# A two-helix minibinder against YfaZ

The surface covered by the binder is a largely hydrophobic face of YfaZ, a protein from Ectothiorhodospiraceae. Its strands present aromatic and aliphatic side chains, bordered by more polar loops and a helical stretch near the target's N-terminus. The 65-residue binder lays two helices across this face. Nothing here was measured: all structures and binding effects are computational predictions.

Target sequence: MFKRVLVGGFLATVLMSPAGADTLDAYLSQESAQLTYLTDSSRIGLGGADLSFGFFFNDDSDMMLSTGLSVAGVPAGDQPLTFGLGGKAYLGLIDDPDDNFQSLALGGEVRYTIPSNTPMYIAAEGYYGPRVTTFSDARDLLDLAVRYEVEVTPGARGFIGYRHLEADMDKRRDYKMDDHVHFGVRFNF

Starting binder sequence: GKKFERFREFVSSLIRELFRAELRRLREAAGDGEEGAEQIESLERFLELFEEVTDFFQEARERRR

The two are predicted to dock like this:
Amino acid sequence: MFKRVLVGGFLATVLMSPAGADTLDAYLSQESAQLTYLTDSSRIGLGGADLSFGFFFNDDSDMMLSTGLSVAGVPAGDQPLTFGLGGKAYLGLIDDPDDNFQSLALGGEVRYTIPSNTPMYIAAEGYYGPRVTTFSDARDLLDLAVRYEVEVTPGARGFIGYRHLEADMDKRRDYKMDDHVHFGVRFNF
Amino acid sequence: GKKFERFREFVSSLIRELFRAELRRLREAAGDGEEGAEQIESLERFLELFEEVTDFFQEARERRR
Repeated sequence: MFKRVLVGGFLATVLMSPAGADTLDAYLSQESAQLTYLTDSSRIGLGGADLSFGFFFNDDSDMMLSTGLSVAGVPAGDQPLTFGLGGKAYLGLIDDPDDNFQSLALGGEVRYTIPSNTPMYIAAEGYYGPRVTTFSDARDLLDLAVRYEVEVTPGARGFIGYRHLEADMDKRRDYKMDDHVHFGVRFNF
Repeated sequence: GKKFERFREFVSSLIRELFRAELRRLREAAGDGEEGAEQIESLERFLELFEEVTDFFQEARERRR
């Protein structure tokens, strides 16, 4: 029931979203997948930051929910780089040995726009949840990713990437929830 | 396991529907215009690539078993 309600709610939100500022991000790998919904934080009364909601699931039946806020800026001058800084809150549900954790992480993103006729990008992001803000059955959390992205249309991007998603569990050190190459898409509405 | 395969299929199905929705938008905007044909072709080719990559991941996963 919880799984169906979350998935149904996520789909309904995407289908009912107004045009313009929202993004759906989805990736698949051999043993993992994630859906992420991104919107402007003005929807919750903040504004000026990107708000994200992620739902992760892997072949070991681990689940992870995440919500994040990030602010992007550009370097001074005419640079092809975009930097972002932000934070994420994670809720991890590990199936075996049936553990859970919560983590508050800080991190950022770097995006390089490749000069080409077709808009292409290399993006990297990383978030770290230290011991002092990681609770329950984990000690810290590391979430790193890199992607190569191609804009297929103004409303759709494709990407290939890699994610290293690791929790230092009390019962199992350096547990990798994702450590695979993935393929995915990003749709703007 | 089996739960993951269902989730993976759900995500794949969602991606296909979003591609089809984007394709419909481009066709409606183009009418019989020439400029929209290039974007439509690009999106059709990308959908083919998506299916090929999805098949590749499934095959690689089966080999590891």

Each mutant was made from, and compared with, the best design so far. Mutations are always in the binder.

## 1. Arg64 to Thr

Arg64, at the end of helix 2, formed a salt bridge with target Glu31. Changing it to Thr left predicted binding about the same, and the starting design was kept. Thr64 only grazed target Gln30, while binder Arg61 settled against that residue. The bridge probably contributed little, as is common for exposed charge pairs.

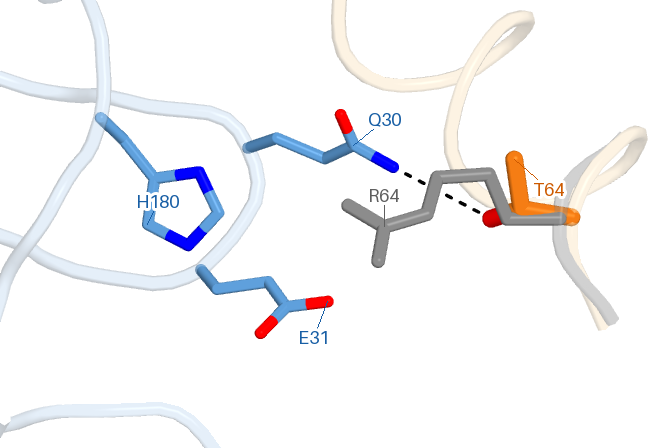
Binder Arg64 to Thr beside target Gln30, Glu31 and His180, with the old side chain gray, the new one orange and target residues blue. The close-ups each come from a single predicted structure, whose polar contacts are dashed; the description keeps to bonds found in a majority of the models.

## 2. Arg64 to His

The same partner of target Glu31 became His. Again, no real change in binding was predicted, and Arg stayed. His64 made no lasting contact with the target, further suggesting that this position was dispensable.

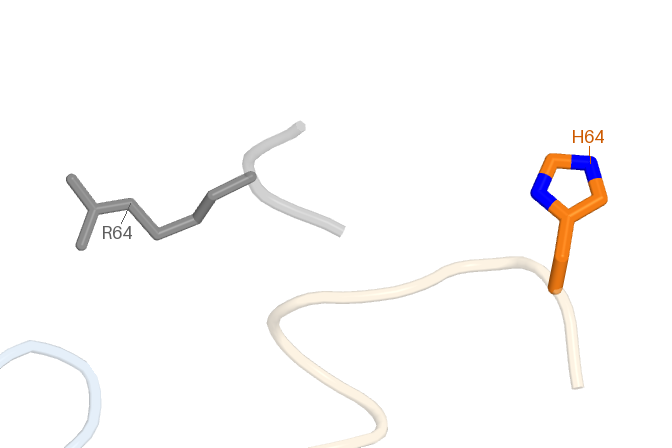
Binder Arg64 to His, with the old binder overlaid on the new pose and no target residue near enough to draw.

## 3. Phe4 to Ser and Val11 to Ile

In helix 1, Phe4 lay against target Glu31, Ser32, Phe57, Asn58 and Asp59, and Val11 against target Leu28 and Leu35. With Ser and Ile in their places, binding was expected to be similar, and neither was kept. Ser4 hydrogen-bonded to target Asp59 and the Asn58 backbone, while Ile11 retained both leucines. At this polar edge, hydrogen bonds may have made up for the missing ring.

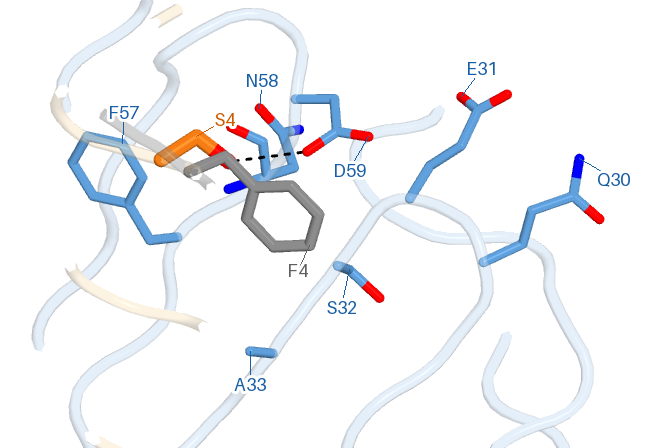
Binder Phe4 to Ser, with target Gln30 through Ala33 and Phe57 through Asp59.

## 4. Phe7 to His and Phe57 to Trp

Binder Phe7, in helix 1, touched target Ala33, Phe55 and Phe57; binder Phe57, in helix 2, touched target Ser29 and Gln30. The pair of mutations was predicted to weaken binding and was dropped. His7 retained only target Phe57, whereas Trp57 spread onto target Leu28, His182 and Phe183. The bulkier ring may have fitted poorly despite its reach, but the two effects could not be separated.

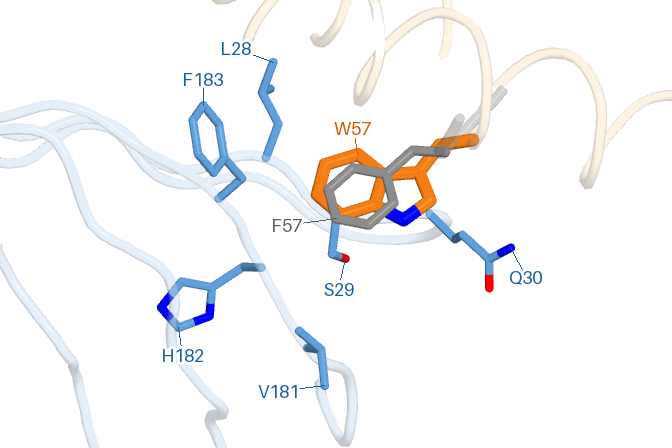
Binder Phe57 to Trp, with target Leu28 through Gln30 and Val181 through Phe183.

## 5. Ile15 to Thr

Ile15, midway along helix 1, rested on target Ala26 and Val185. The Thr mutant was expected to be a stronger binder and became the best design so far. Thr15 kept target Val185 and exchanged Ala26 for Phe187, and binder Glu22 reached target Gly155. A smaller branched side chain may have let the helix sit more comfortably on the strands.

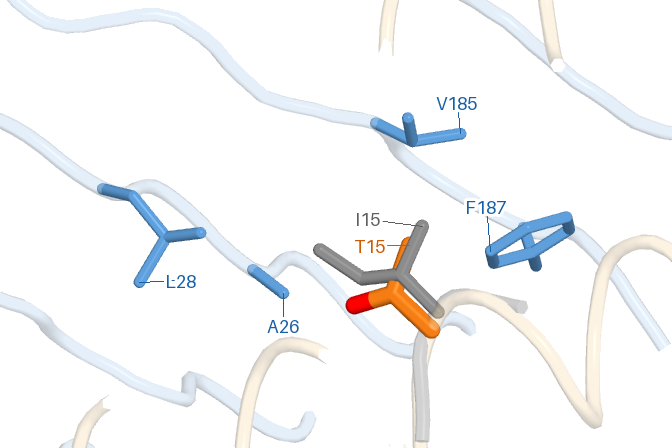
Binder Ile15 to Thr, with target Ala26, Leu28, Val185 and Phe187.

## 6. Gly1 to Ser and Thr54 to Asp

The backbone of N-terminal Gly1 hydrogen-bonded to target Asp59, and Thr54 in helix 2 brushed target Leu28. Together, the mutations were predicted to strengthen binding, and both were carried forward. Ser1 preserved the backbone bonds and added a hydrogen bond to target Ser61, while Asp54 lay against target Phe183. A better-anchored terminus is plausible, though neither mutation was tried alone.

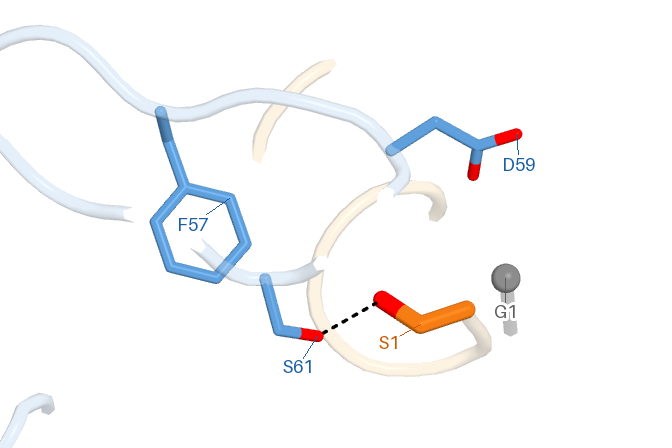
Binder Gly1 to Ser, with target Phe57, Asp59 and Ser61.

## 7. Phe19 to Val and Asp54 to Ile

Phe19, in helix 1, covered target Val185 and Phe187, and Asp54 met target Phe183. This mutant was expected to be a much weaker binder and was discarded. Val19 reached only target Phe187, Ile54 turned to target Leu28, and binder Phe10 and Val11 both lost target Leu35. Removing the large ring probably left the hydrophobic face poorly filled, although Ile54 may have contributed.

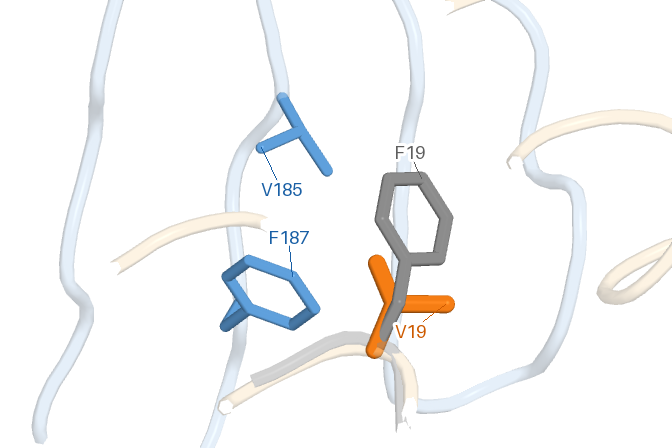
Binder Phe19 to Val, with target Val185 and Phe187.

## 8. Phe10 to Glu and Leu43 to Phe

Binder Phe10, in helix 1, contacted target Val7, Leu11 and Leu35; Leu43, in helix 2, contacted target Val152 and Thr153. The combination was predicted to weaken binding and was not kept. Glu10 merely skimmed target Arg4 and Val7, while Phe43 held its neighbours and added target Ala156. Trading a ring for a charge among nonpolar residues seems the likelier cost.

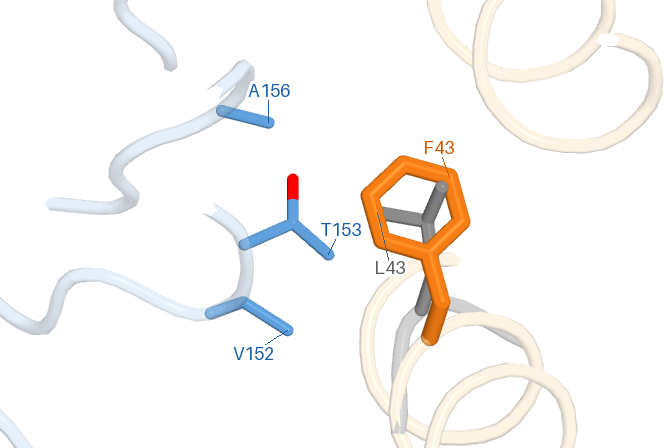
Binder Leu43 to Phe, with target Val152, Thr153 and Ala156.

## 9. Phe4 to Met and Phe57 to Leu

Phe4 still sat at the target's polar edge, and binder Phe57 now touched target Ser29 and Phe183. Predicted binding was essentially unchanged, so both rings stayed. Met4 kept the old contacts except target Glu31, and Leu57 added target Leu28, though binder Ser1 lost its backbone bonds to target Asp59. Aliphatic side chains apparently could stand in for these rings.

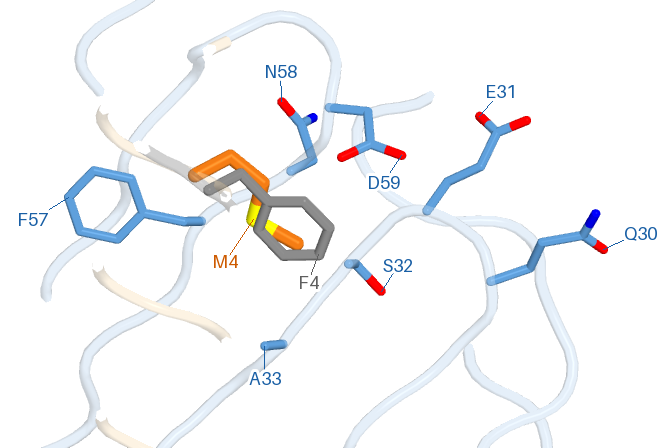
Binder Phe4 to Met, with target Gln30 through Ala33 and Phe57 through Asp59.

## 10. Phe7 to Glu and Leu18 to Met

Both positions are in helix 1, where Phe7 touched target Ala33, Phe55 and Phe57, and Leu18 touched target Phe187 and Phe189. The mutant was expected to be a stronger binder and became the best design so far.

Met18 kept both rings and also reached target Leu24, as suits a long, flexible side chain. Glu7 retained only target Phe57, but binder Val11 gained target Ala33 and Phe57, and binder Lys3 hydrogen-bonded to the backbone of target Ser61. The gain may lie in this rearrangement or in Met18. Since His7 had also given up Ala33 and Phe55, that loss alone seems a poor explanation for mutant 4.

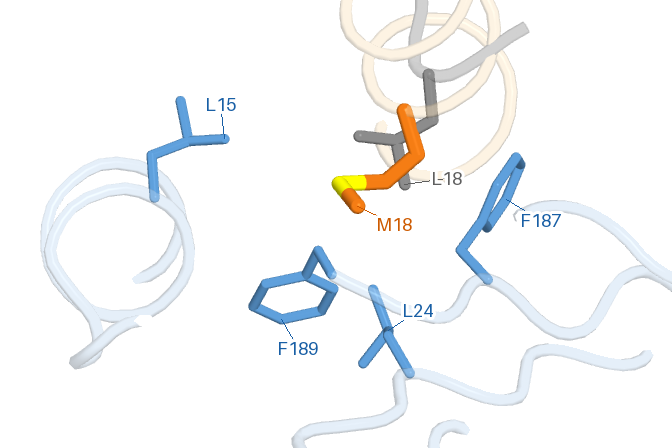
Binder Leu18 to Met, with target Leu15, Leu24, Phe187 and Phe189.

## 11. Ser12 to Ala and Ala60 to Leu

Ser12, in helix 1, grazed target Leu28, and Ala60, in helix 2, grazed target Gln30. Little difference in binding was predicted, and neither mutation was adopted. Ala12 remained marginal, while Leu60 leaned on target Gln30 and hydrogen-bonded to it through its backbone. Contact this peripheral probably offered little.

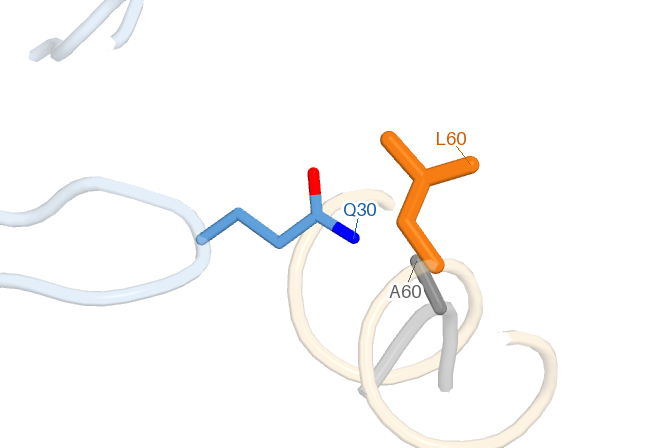
Binder Ala60 to Leu, with target Gln30.

## 12. Phe46 to Leu

Phe46, in helix 2, lay over target Val152, Gly158 and Val185. The Leu mutant was expected to bind about as well, and Phe was retained. Leu46 still covered target Val152 and Gly158, although both it and binder Phe50 lost target Val185. The site appeared to accept a hydrophobic residue without requiring a ring.

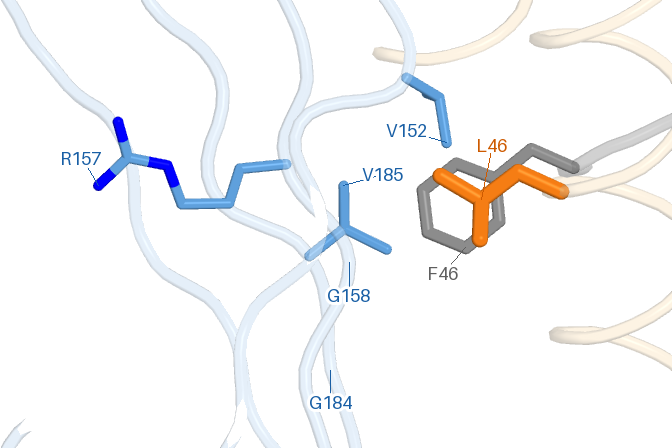
Binder Phe46 to Leu, with target Val152, Arg157, Gly158, Gly184 and Val185.

## 13. Phe4 to Met and Ser12 to Trp

Phe4 bridged the target's Glu31 and Asp59 segments, while Ser12 had only glancing contact with target Leu28. These mutations were predicted to weaken binding greatly and were discarded. Trp12 pressed on target Leu28, Met4 touched only target Phe57 and Ser61, and binder Ser1 and Lys3 lost their hydrogen bonds to the target. Trp may have displaced helix 1, though Met4 could share the responsibility.

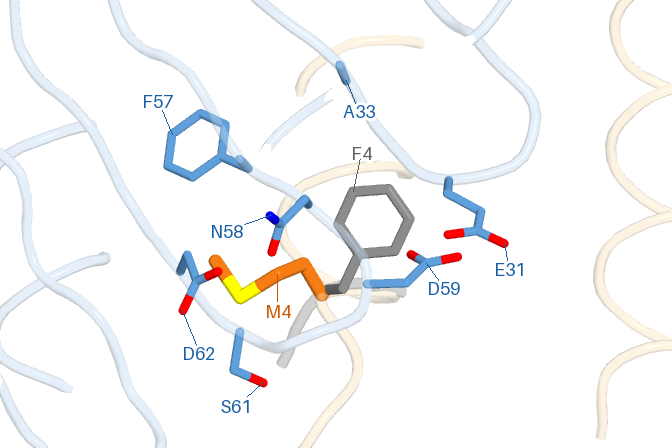
Binder Phe4 to Met, with target Glu31, Ala33, Phe57 through Asp59, Ser61 and Asp62.

## 14. Ala60 to Leu

Ala60, lightly touching target Gln30, was this time changed alone. Predicted binding hardly moved, and Ala stayed. Leu60 was just as marginal, so its closer contact in mutant 11 did not recur.

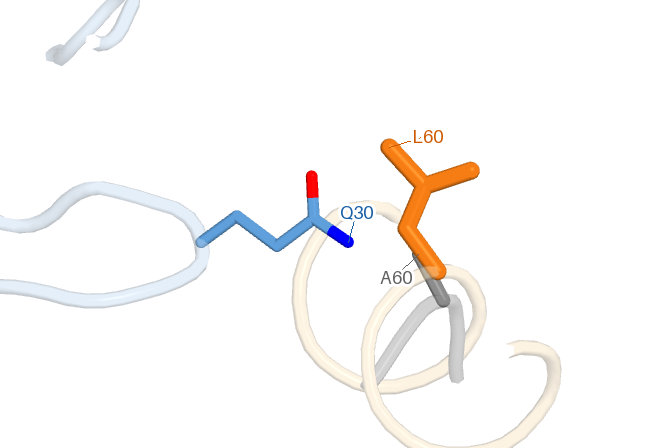
Binder Ala60 to Leu, with target Gln30.

## 15. Ser1 to Thr and Phe4 to Met

Ser1 hydrogen-bonded to target Asp59 and Ser61, close to where Phe4 met target Phe57 through Asp59. The mutant was expected to be a weaker binder and was set aside. Thr1 had no lasting target contact and binder Lys3 lost target Ser61, while Met4 kept most of its neighbours. As in mutant 13, the terminal hydrogen bonds had gone, a plausible cost that could stem from either mutation.

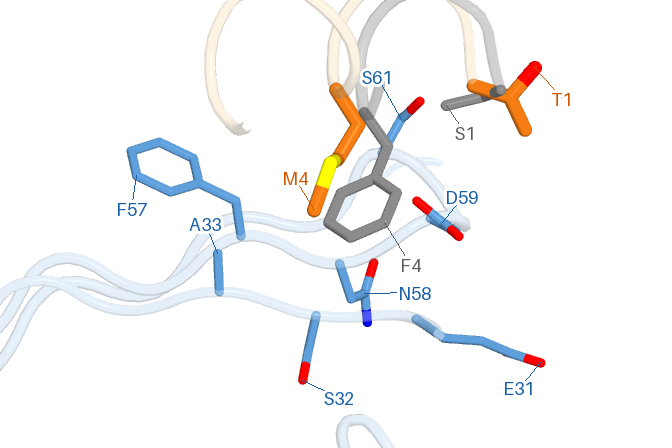
Binder Ser1 to Thr and Phe4 to Met, with target Glu31 through Ala33, Phe57 through Asp59, and Ser61.

## 16. Leu49 to Thr

Leu49, in helix 2, had no persistent contact with the target. Thr was predicted to leave binding much as it was and was not adopted. It made no lasting contact either, consistent with a position outside the interface.

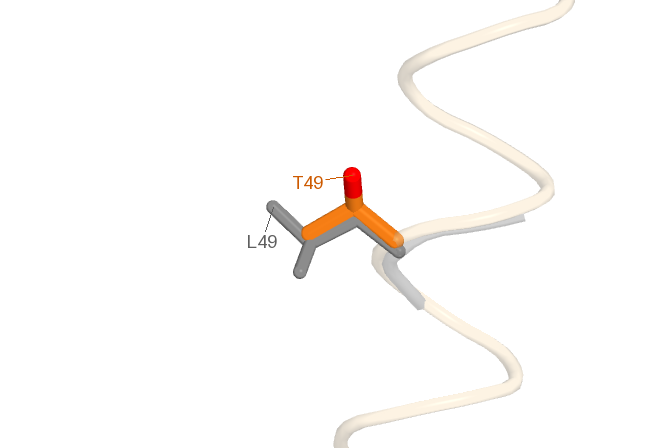
Binder Leu49 to Thr, with no target residue near enough to draw.

## 17. Phe50 to Met and Val53 to Leu

In helix 2, Phe50 spanned target Leu28, Phe183 and Val185, and Val53 touched target Phe183. The mutant was expected to be a far weaker binder and was dropped. Both new residues contacted only target Phe183, and binder Thr15 lost target Phe187. Met probably could not replace a broad ring linking several strands, though Leu53 was not tested separately.

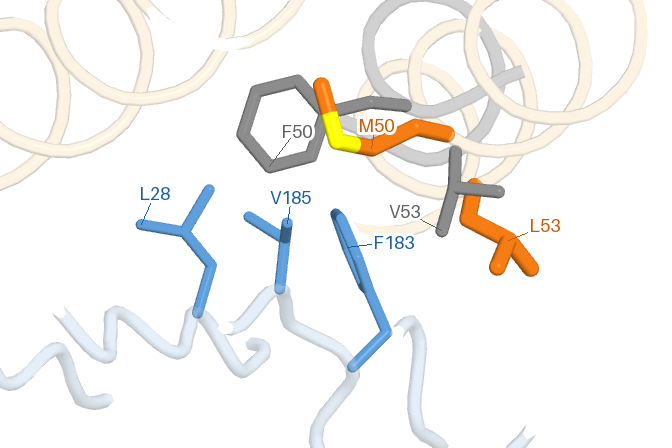
Binder Phe50 to Met and Val53 to Leu, with target Leu28, Phe183 and Val185.

## 18. Phe46 to Trp and Phe50 to Val

Phe46 covered target Val152, Gly158 and Val185, and Phe50 covered target Leu28, Phe183 and Val185. Replacing both was predicted to weaken binding sharply, and neither mutation was kept. Trp46 gained target Val150 but lost Val185, and Val50 retained only target Phe183. The echo of mutant 17 points toward the loss of Phe50, although Trp46 may also have been too bulky.

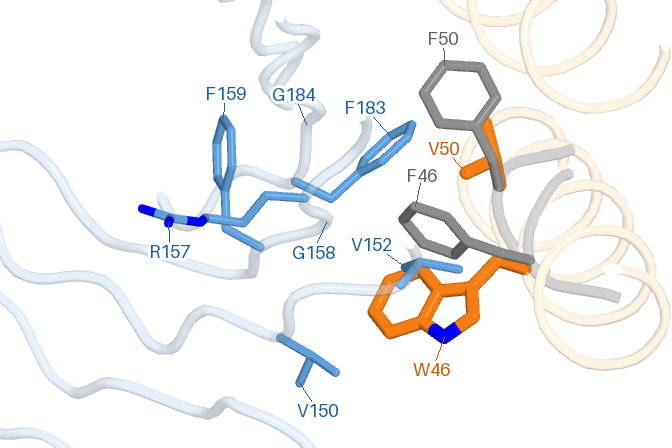
Binder Phe46 to Trp and Phe50 to Val, with target Val150, Val152, Arg157 through Phe159, Phe183 and Gly184.

## The final design

Mutant 10 was the best overall, carrying Gly1 to Ser, Phe7 to Glu, Ile15 to Thr, Leu18 to Met and Thr54 to Asp. It was expected to be a much stronger binder than the starting design, and its interface was predicted with confidence.

Final binder sequence: SKKFEREREFVSSLTREMFRAELRRLREAAGDGEEGAEQIESLERFLELFEEVDDFFQEARERRR

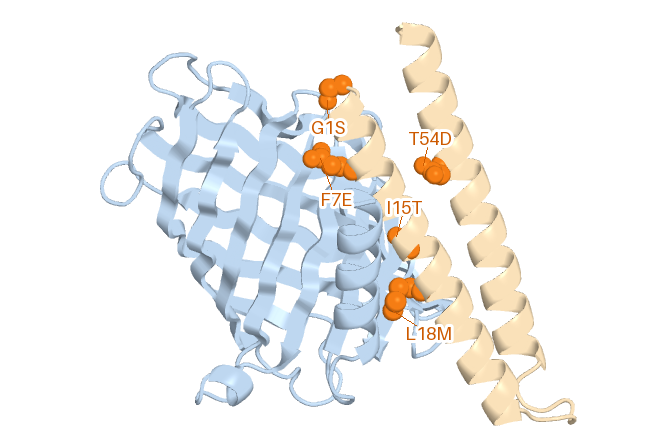
The final complex, with the target pale blue, the binder pale orange and side chains that differ from the start as orange spheres.

## What this target wants

The predictions favor broad hydrophobic cover of the target's strands: binder Phe50 over target Leu28, Phe183 and Val185, and binder Phe19 over target Val185 and Phe187, with binder Phe10 reaching target Val7 and Leu35. Every mutant that replaced one of these rings fared worse, though each carried a second mutation. Around them, the predictions favor a small Thr at binder position 15, the only gain isolated by a single mutation, and Phe or Leu at 46. Met18 with Glu7, and Ser1 with Asp54, were favored as pairs.

At the polar edge, the predictions favor preserving the hydrogen bonds from binder Ser1 and Lys3 to the target's Asp59 to Ser61 segment. Binder positions 49, 60 and 64 were indifferent to the substitutions tried. The changes to avoid are shrinking the central rings, placing a charge at binder position 10 and, more tentatively, adding Trp at 12, 46 or 57, where new contacts never came with stronger predicted binding.